# Fitting an antibody to a Streptomyces ANTAR domain

A largely hydrophobic, helical surface poses a chemical problem: a binder must cover its nonpolar side chains closely while accommodating the backbone oxygens and acidic groups among them. Here that surface belongs to an ANTAR domain-containing protein from Streptomyces, and the binder is an antibody Fv. All structures and binding effects described here are computed rather than observed.

Target sequence: MAQPSHSAEPVDVGAGSDPGVELVQLRRAMRSRGTIDLARGVLMAAFALTPENAWTALVMTSQHTNIKLHRVAQQVVDSVGGVPLPQQVQKRLSAAVAHLASVDGEAGPERDGAAPR

Starting Fv: VH: QVQLQESGPGLVKPSETLSLTCTVSGGSNDPILSSWIRQPPGKGLEWIGYINIWDFTLYNPSLKSRVTISVDTAKNQFSLNLNSVTAADTAVYYCARKGYNVSPSRVEGQGLDVWGQGTPVTVSS VL: DIVMTQSPLSLPVTPGEPASMSCRSSQSLLSSDGNSYLDWYLQKPGQSPQLLIYLASNRASGVSDRFSGSGSGTNFTLKISRVEAEDVGVYYCMQSYQAPQTFGPGTKVDIK

Numbering is sequential along each chain, not by an antibody convention. At the start, the heavy chain's CDR-H1 and CDR-H2 gather around target A45, A46 and F47, while the light chain meets target T50, P51, E52 and D104. Each variant is built on, and compared with, the best design so far, called the incumbent.

## 1. Heavy-chain W54->N

W54->N is expected to weaken the complex greatly. In CDR-H2, the tryptophan lies against target L43, A46, F47, S79, L85 and Q90, and its backbone hydrogen-bonds to Q90. The variant cannot be placed on the target reliably, probably because a small polar amide cannot cover the hydrophobic surface that the indole does.

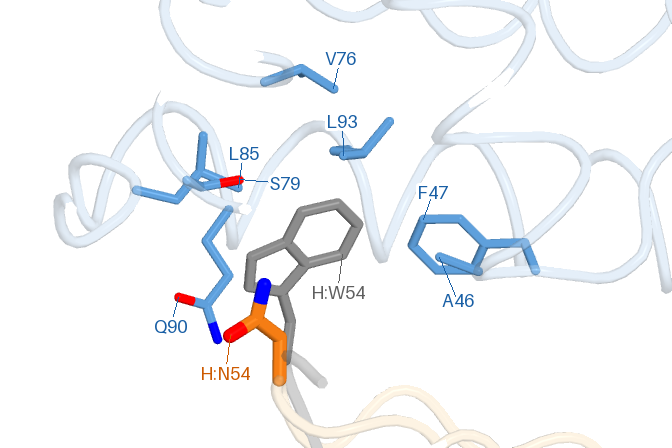
Heavy-chain W54->N overlaid on the incumbent's pose near target A46, F47, L85 and Q90, with the old side chain gray, the new one orange and target residues blue. Throughout, dashed lines are the polar contacts of just the one model drawn; only those that persist from model to model count as bonds in the text.

## 2. Heavy-chain N52->R and R106->S, light-chain S31->Y

With N52->R, R106->S and S31->Y, predicted binding goes down sharply. In the incumbent, N52 in CDR-H2 hydrogen-bonds to the backbone of target A46, S31 in CDR-L1 hydrogen-bonds to target E52, and R106 in CDR-H3 only brushes target L38. No dependable binding geometry emerges for the variant. Bulky replacements may crowd out the short hydrogen-bonding side chains' interactions, but their effects cannot be separated.

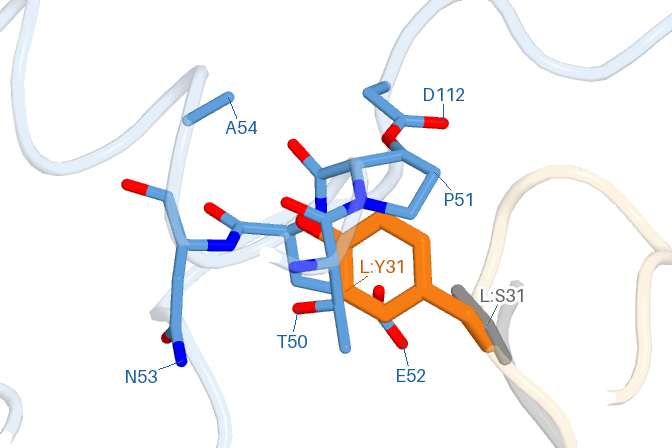
Light-chain S31->Y overlaid on the incumbent's pose beside target T50, P51 and E52.

## 3. Heavy-chain L33->R, light-chain D33->S and A99->W

Together, L33->R, D33->S and A99->W render the modelled binder far less sticky. Originally L33 rests on target A46, F47 and A48, D33 rests on target P51, and A99 grazes target D104. The variant's position on the target is uncertain. Burying arginine's charge in leucine's nonpolar site is a plausible cost, though any of the replacements could contribute.

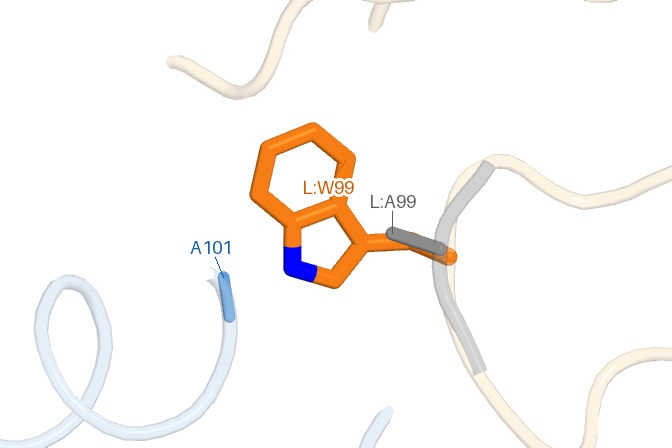
Light-chain A99->W overlaid on the incumbent's pose near target A101.

## 4. Heavy-chain S105->G, light-chain S31->R and D33->N

Predicted binding by the S105->G, S31->R and D33->N variant trails the incumbent's by a wide margin. S105 in CDR-H3 only skims target G34 and L38, whereas S31 and D33 engage target E52 and P51. Arginine might seem a natural partner for the glutamate, yet the model settles on no trustworthy arrangement, and the cause remains unresolved.

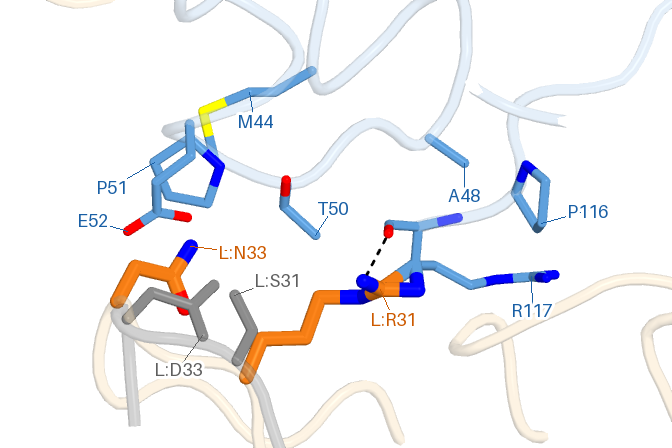
Light-chain S31->R and D33->N near target T50, P51 and E52.

## 5. Light-chain A99->H

With A99->H, computed affinity increases. Alanine at this CDR-L3 position scarcely reaches target D104, while histidine settles against target A101. The binder also shifts, and light-chain S32 gains a hydrogen bond to target E52, so the benefit may come from both the longer reach and the new seating. This variant becomes the incumbent.

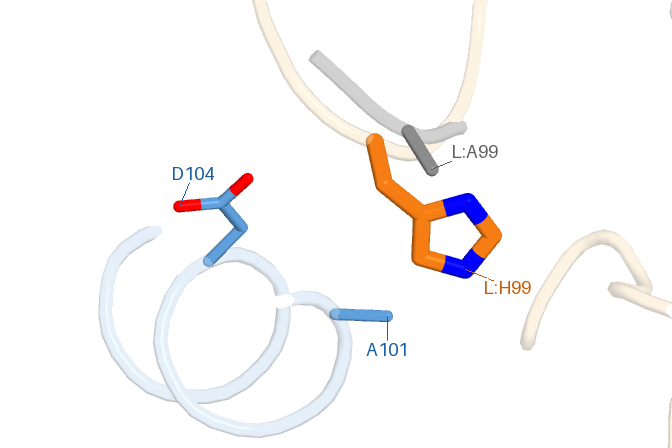
Light-chain A99->H near target A101 and D104, with the old binder overlaid on the new pose.

## 6. Heavy-chain P104->M

P104->M is expected to leave the complex about as strong as before. This CDR-H3 proline has no lasting target contact, and methionine merely brushes target L38, apparently too peripheral to matter. Heavy-chain W54 picks up target L93 without evident benefit. Proline stays.

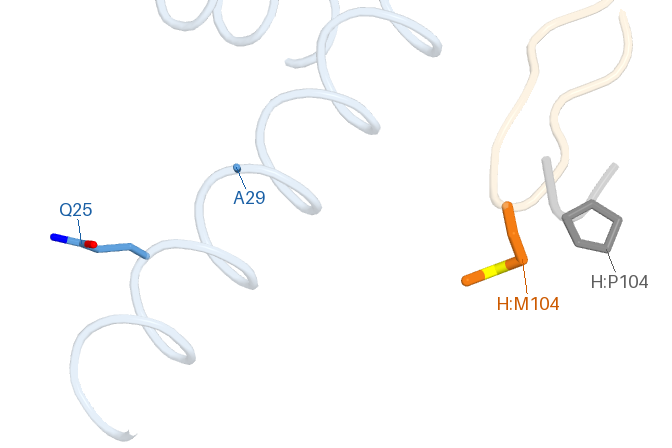
Heavy-chain P104->M with target Q25 and A29.

## 7. Light-chain S96->L

With S96->L, predicted binding stays roughly put. Serine and leucine alike only graze target A48 from CDR-L3, so the added hydrophobic bulk seems to find little to cover. Serine stays.

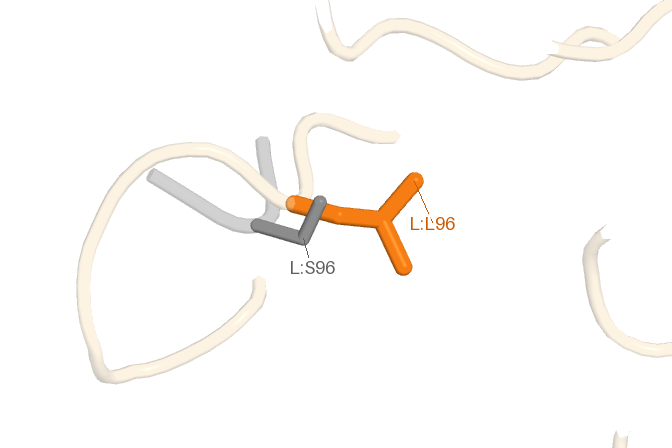
Light-chain S96->L, with no target residue close enough to be drawn.

## 8. Light-chain Y37->F

Y37->F renders the modelled binder stickier. In the incumbent, this CDR-L1 tyrosine contacts target P51, while phenylalanine covers M44 and T50 as well. Removing the hydroxyl may let the ring sit more closely on a largely nonpolar patch. Elsewhere, heavy-chain W54 gains target L93 and light-chain S31 loses its hydrogen bond to target E52. The new incumbent carries F37 and H99.

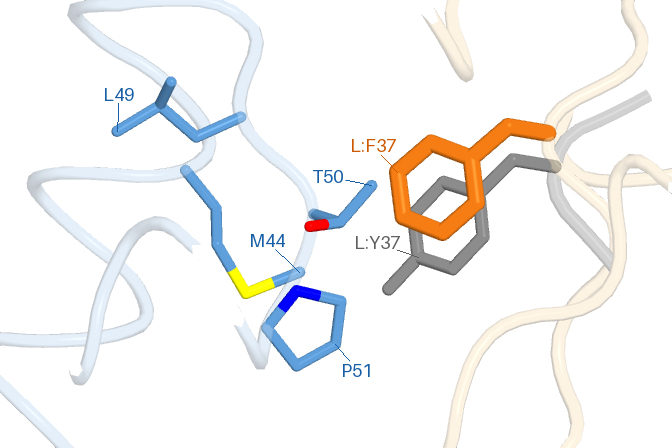
Light-chain Y37->F beside target M44, T50 and P51.

## 9. Heavy-chain I32->K, light-chain L30->Q and S31->D

Predicted binding by the I32->K, L30->Q and S31->D variant falls far behind the incumbent's. I32 in CDR-H1 covers target A45 and A46, which lysine abandons. S31 rests on target P51, whereas aspartate only skims P51 and E52, whose negative charge may repel it. Neither residue at position 30 holds a contact.

Other contacts rearrange: light-chain D33 leaves target P51, for example, and light-chain Q98 gains a hydrogen bond to the backbone of target D104. Both new charges are suspects, but neither is isolated. The variant is discarded.

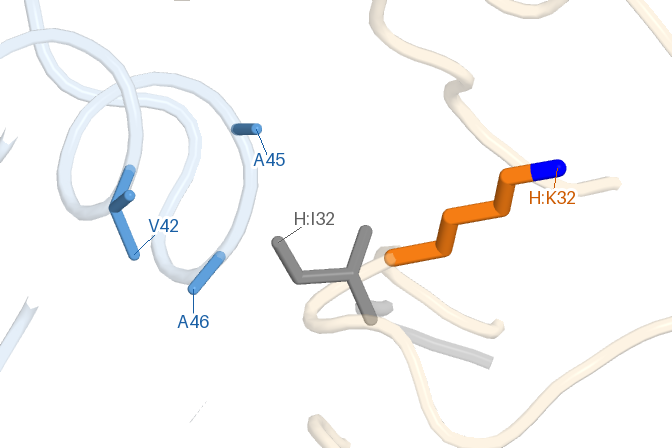
Heavy-chain I32->K near target V42, A45 and A46.

## 10. Heavy-chain I32->F

With I32->F, computed affinity roughly matches the incumbent's. Phenylalanine keeps isoleucine's contacts with target A45 and A46 and extends to V80 as the binder shifts. The site seems to tolerate a larger hydrophobe without rewarding it, so isoleucine stays.

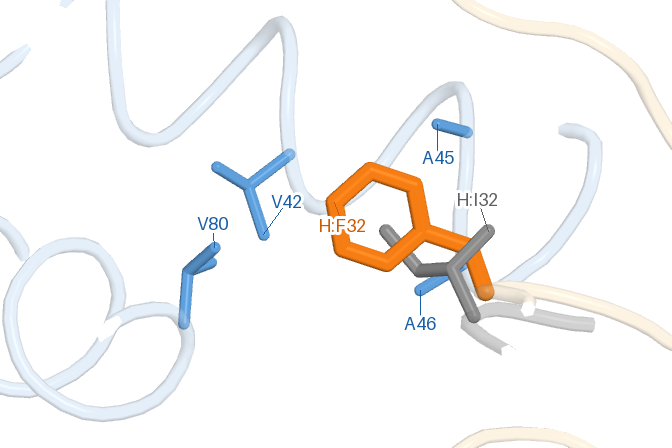
Heavy-chain I32->F near target A45, A46 and V80.

## 11. Light-chain H99->L

H99->L is expected to weaken the complex. Histidine lies against target A101, but leucine keeps no stable contact. Heavy-chain L33 also loses target F47, although heavy-chain Y100 gains target V80. Histidine's shape or polarity probably suits this edge better than an aliphatic group, and it is retained.

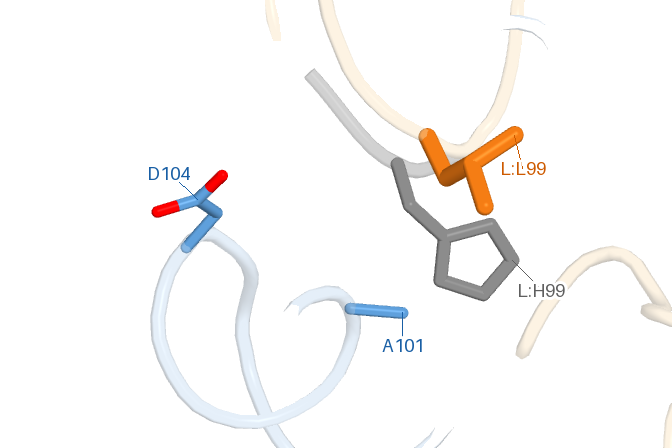
Light-chain H99->L near target A101 and D104.

## 12. Heavy-chain I53->L and P104->G, light-chain Q98->K

With I53->L, P104->G and Q98->K, predicted binding goes up. Q98 in CDR-L3 has no persistent contact in the incumbent, while lysine reaches target D104, where opposite charges could attract. In CDR-H2, leucine grazes target A46 as well as the V80 that isoleucine brushed. Glycine gives up proline's faint touch on target L38. Lysine offers the most obvious explanation, but no replacement can be credited alone. All three pass into the new incumbent.

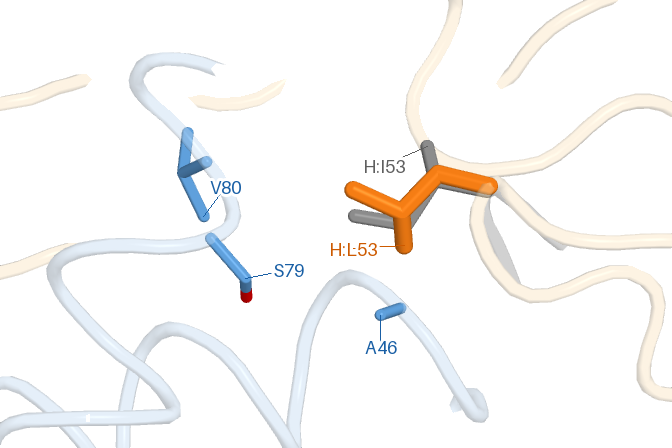
Heavy-chain I53->L near target A46, S79 and V80.

## 13. Light-chain S31->N

S31->N renders the modelled binder much less sticky. Serine sits against target P51, whereas asparagine only skims T50, P51 and E52, and neighboring light-chain D33 loses P51 too. Even modest extra bulk may unseat CDR-L1, which would also fit the earlier variants containing tyrosine, arginine or aspartate here. Serine stays.

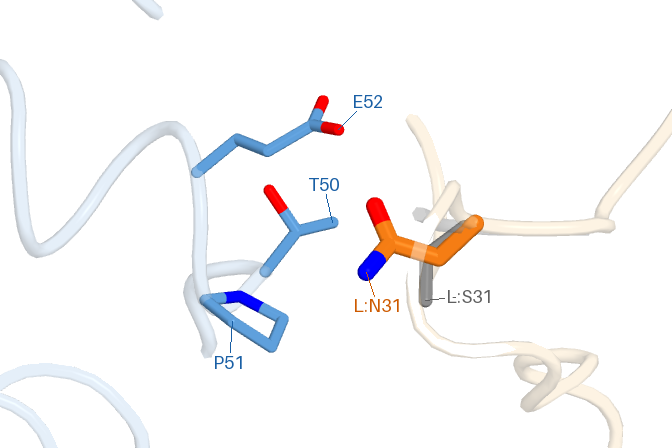
Light-chain S31->N beside target T50, P51 and E52, with the old binder overlaid on the new pose.

## 14. Heavy-chain I32->F, V107->L and G109->P

Predicted binding by the I32->F, V107->L and G109->P variant resembles the incumbent's. Phenylalanine again adds target V80. In CDR-H3, leucine covers target G41 and V42 as valine did, and proline meets target M44 and A45, where glycine only brushed A45. The contacts do not explain why this broader coverage brings no gain. The incumbent stands.

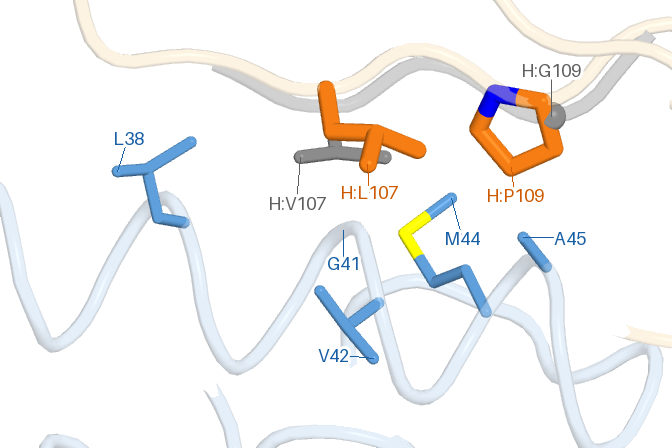
Heavy-chain V107->L and G109->P near target G41, V42, M44 and A45, with the old binder overlaid on the new pose.

## What this target wants

The best design is variant 12, carrying heavy-chain I53->L and P104->G with light-chain Y37->F, Q98->K and A99->H. It is predicted to bind far better than the starting Fv, with a confidently modelled interface.

Final Fv: VH: QVQLQESGPGLVKPSETLSLTCTVSGGSNDPILSSWIRQPPGKGLEWIGYINLWDFTLYNPSLKSRVTISVDTAKNQFSLNLNSVTAADTAVYYCARKGYNVSGSRVEGQGLDVWGQGTPVTVSS VL: DIVMTQSPLSLPVTPGEPASMSCRSSQSLLSSDGNSFLDWYLQKPGQSPQLLIYLASNRASGVSDRFSGSGSGTNFTLKISRVEAEDVGVYYCMQSYKHPQTFGPGTKVDIK

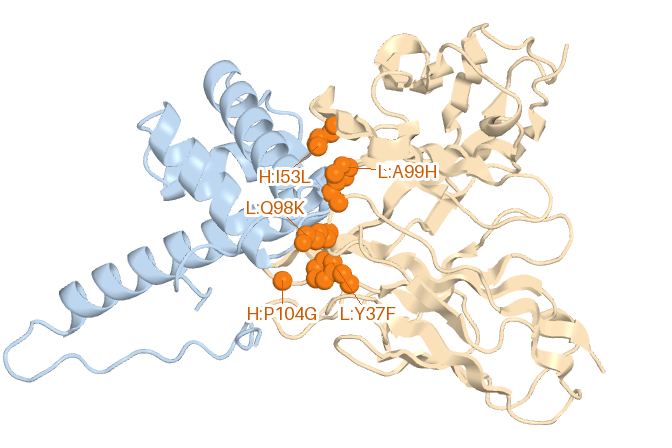
The final complex, with the target pale blue, the binder pale orange and side chains that differ from the start as orange spheres.

The predictions favor a hydrophobic heavy-chain core around target A45, A46 and F47: a large aromatic at W54, supported by F56, L33 and isoleucine or phenylalanine at position 32. Heavy-chain Y50 and N52 add hydrogen bonds to the target backbone, and V107 covers target G41 and V42. Of these positions, only 32 and 54 are tested alone.

On the light chain, they favor a small serine at 31 and phenylalanine over tyrosine at 37, both against target P51. Histidine at 99 suits target A101, and lysine at 98 plausibly complements target D104.

They argue against a small polar residue at heavy-chain 54, enlarging light-chain S31 and, less certainly, new charges at heavy-chain 32 or 33. Extra hydrophobic bulk at the fringe brings no predicted gain.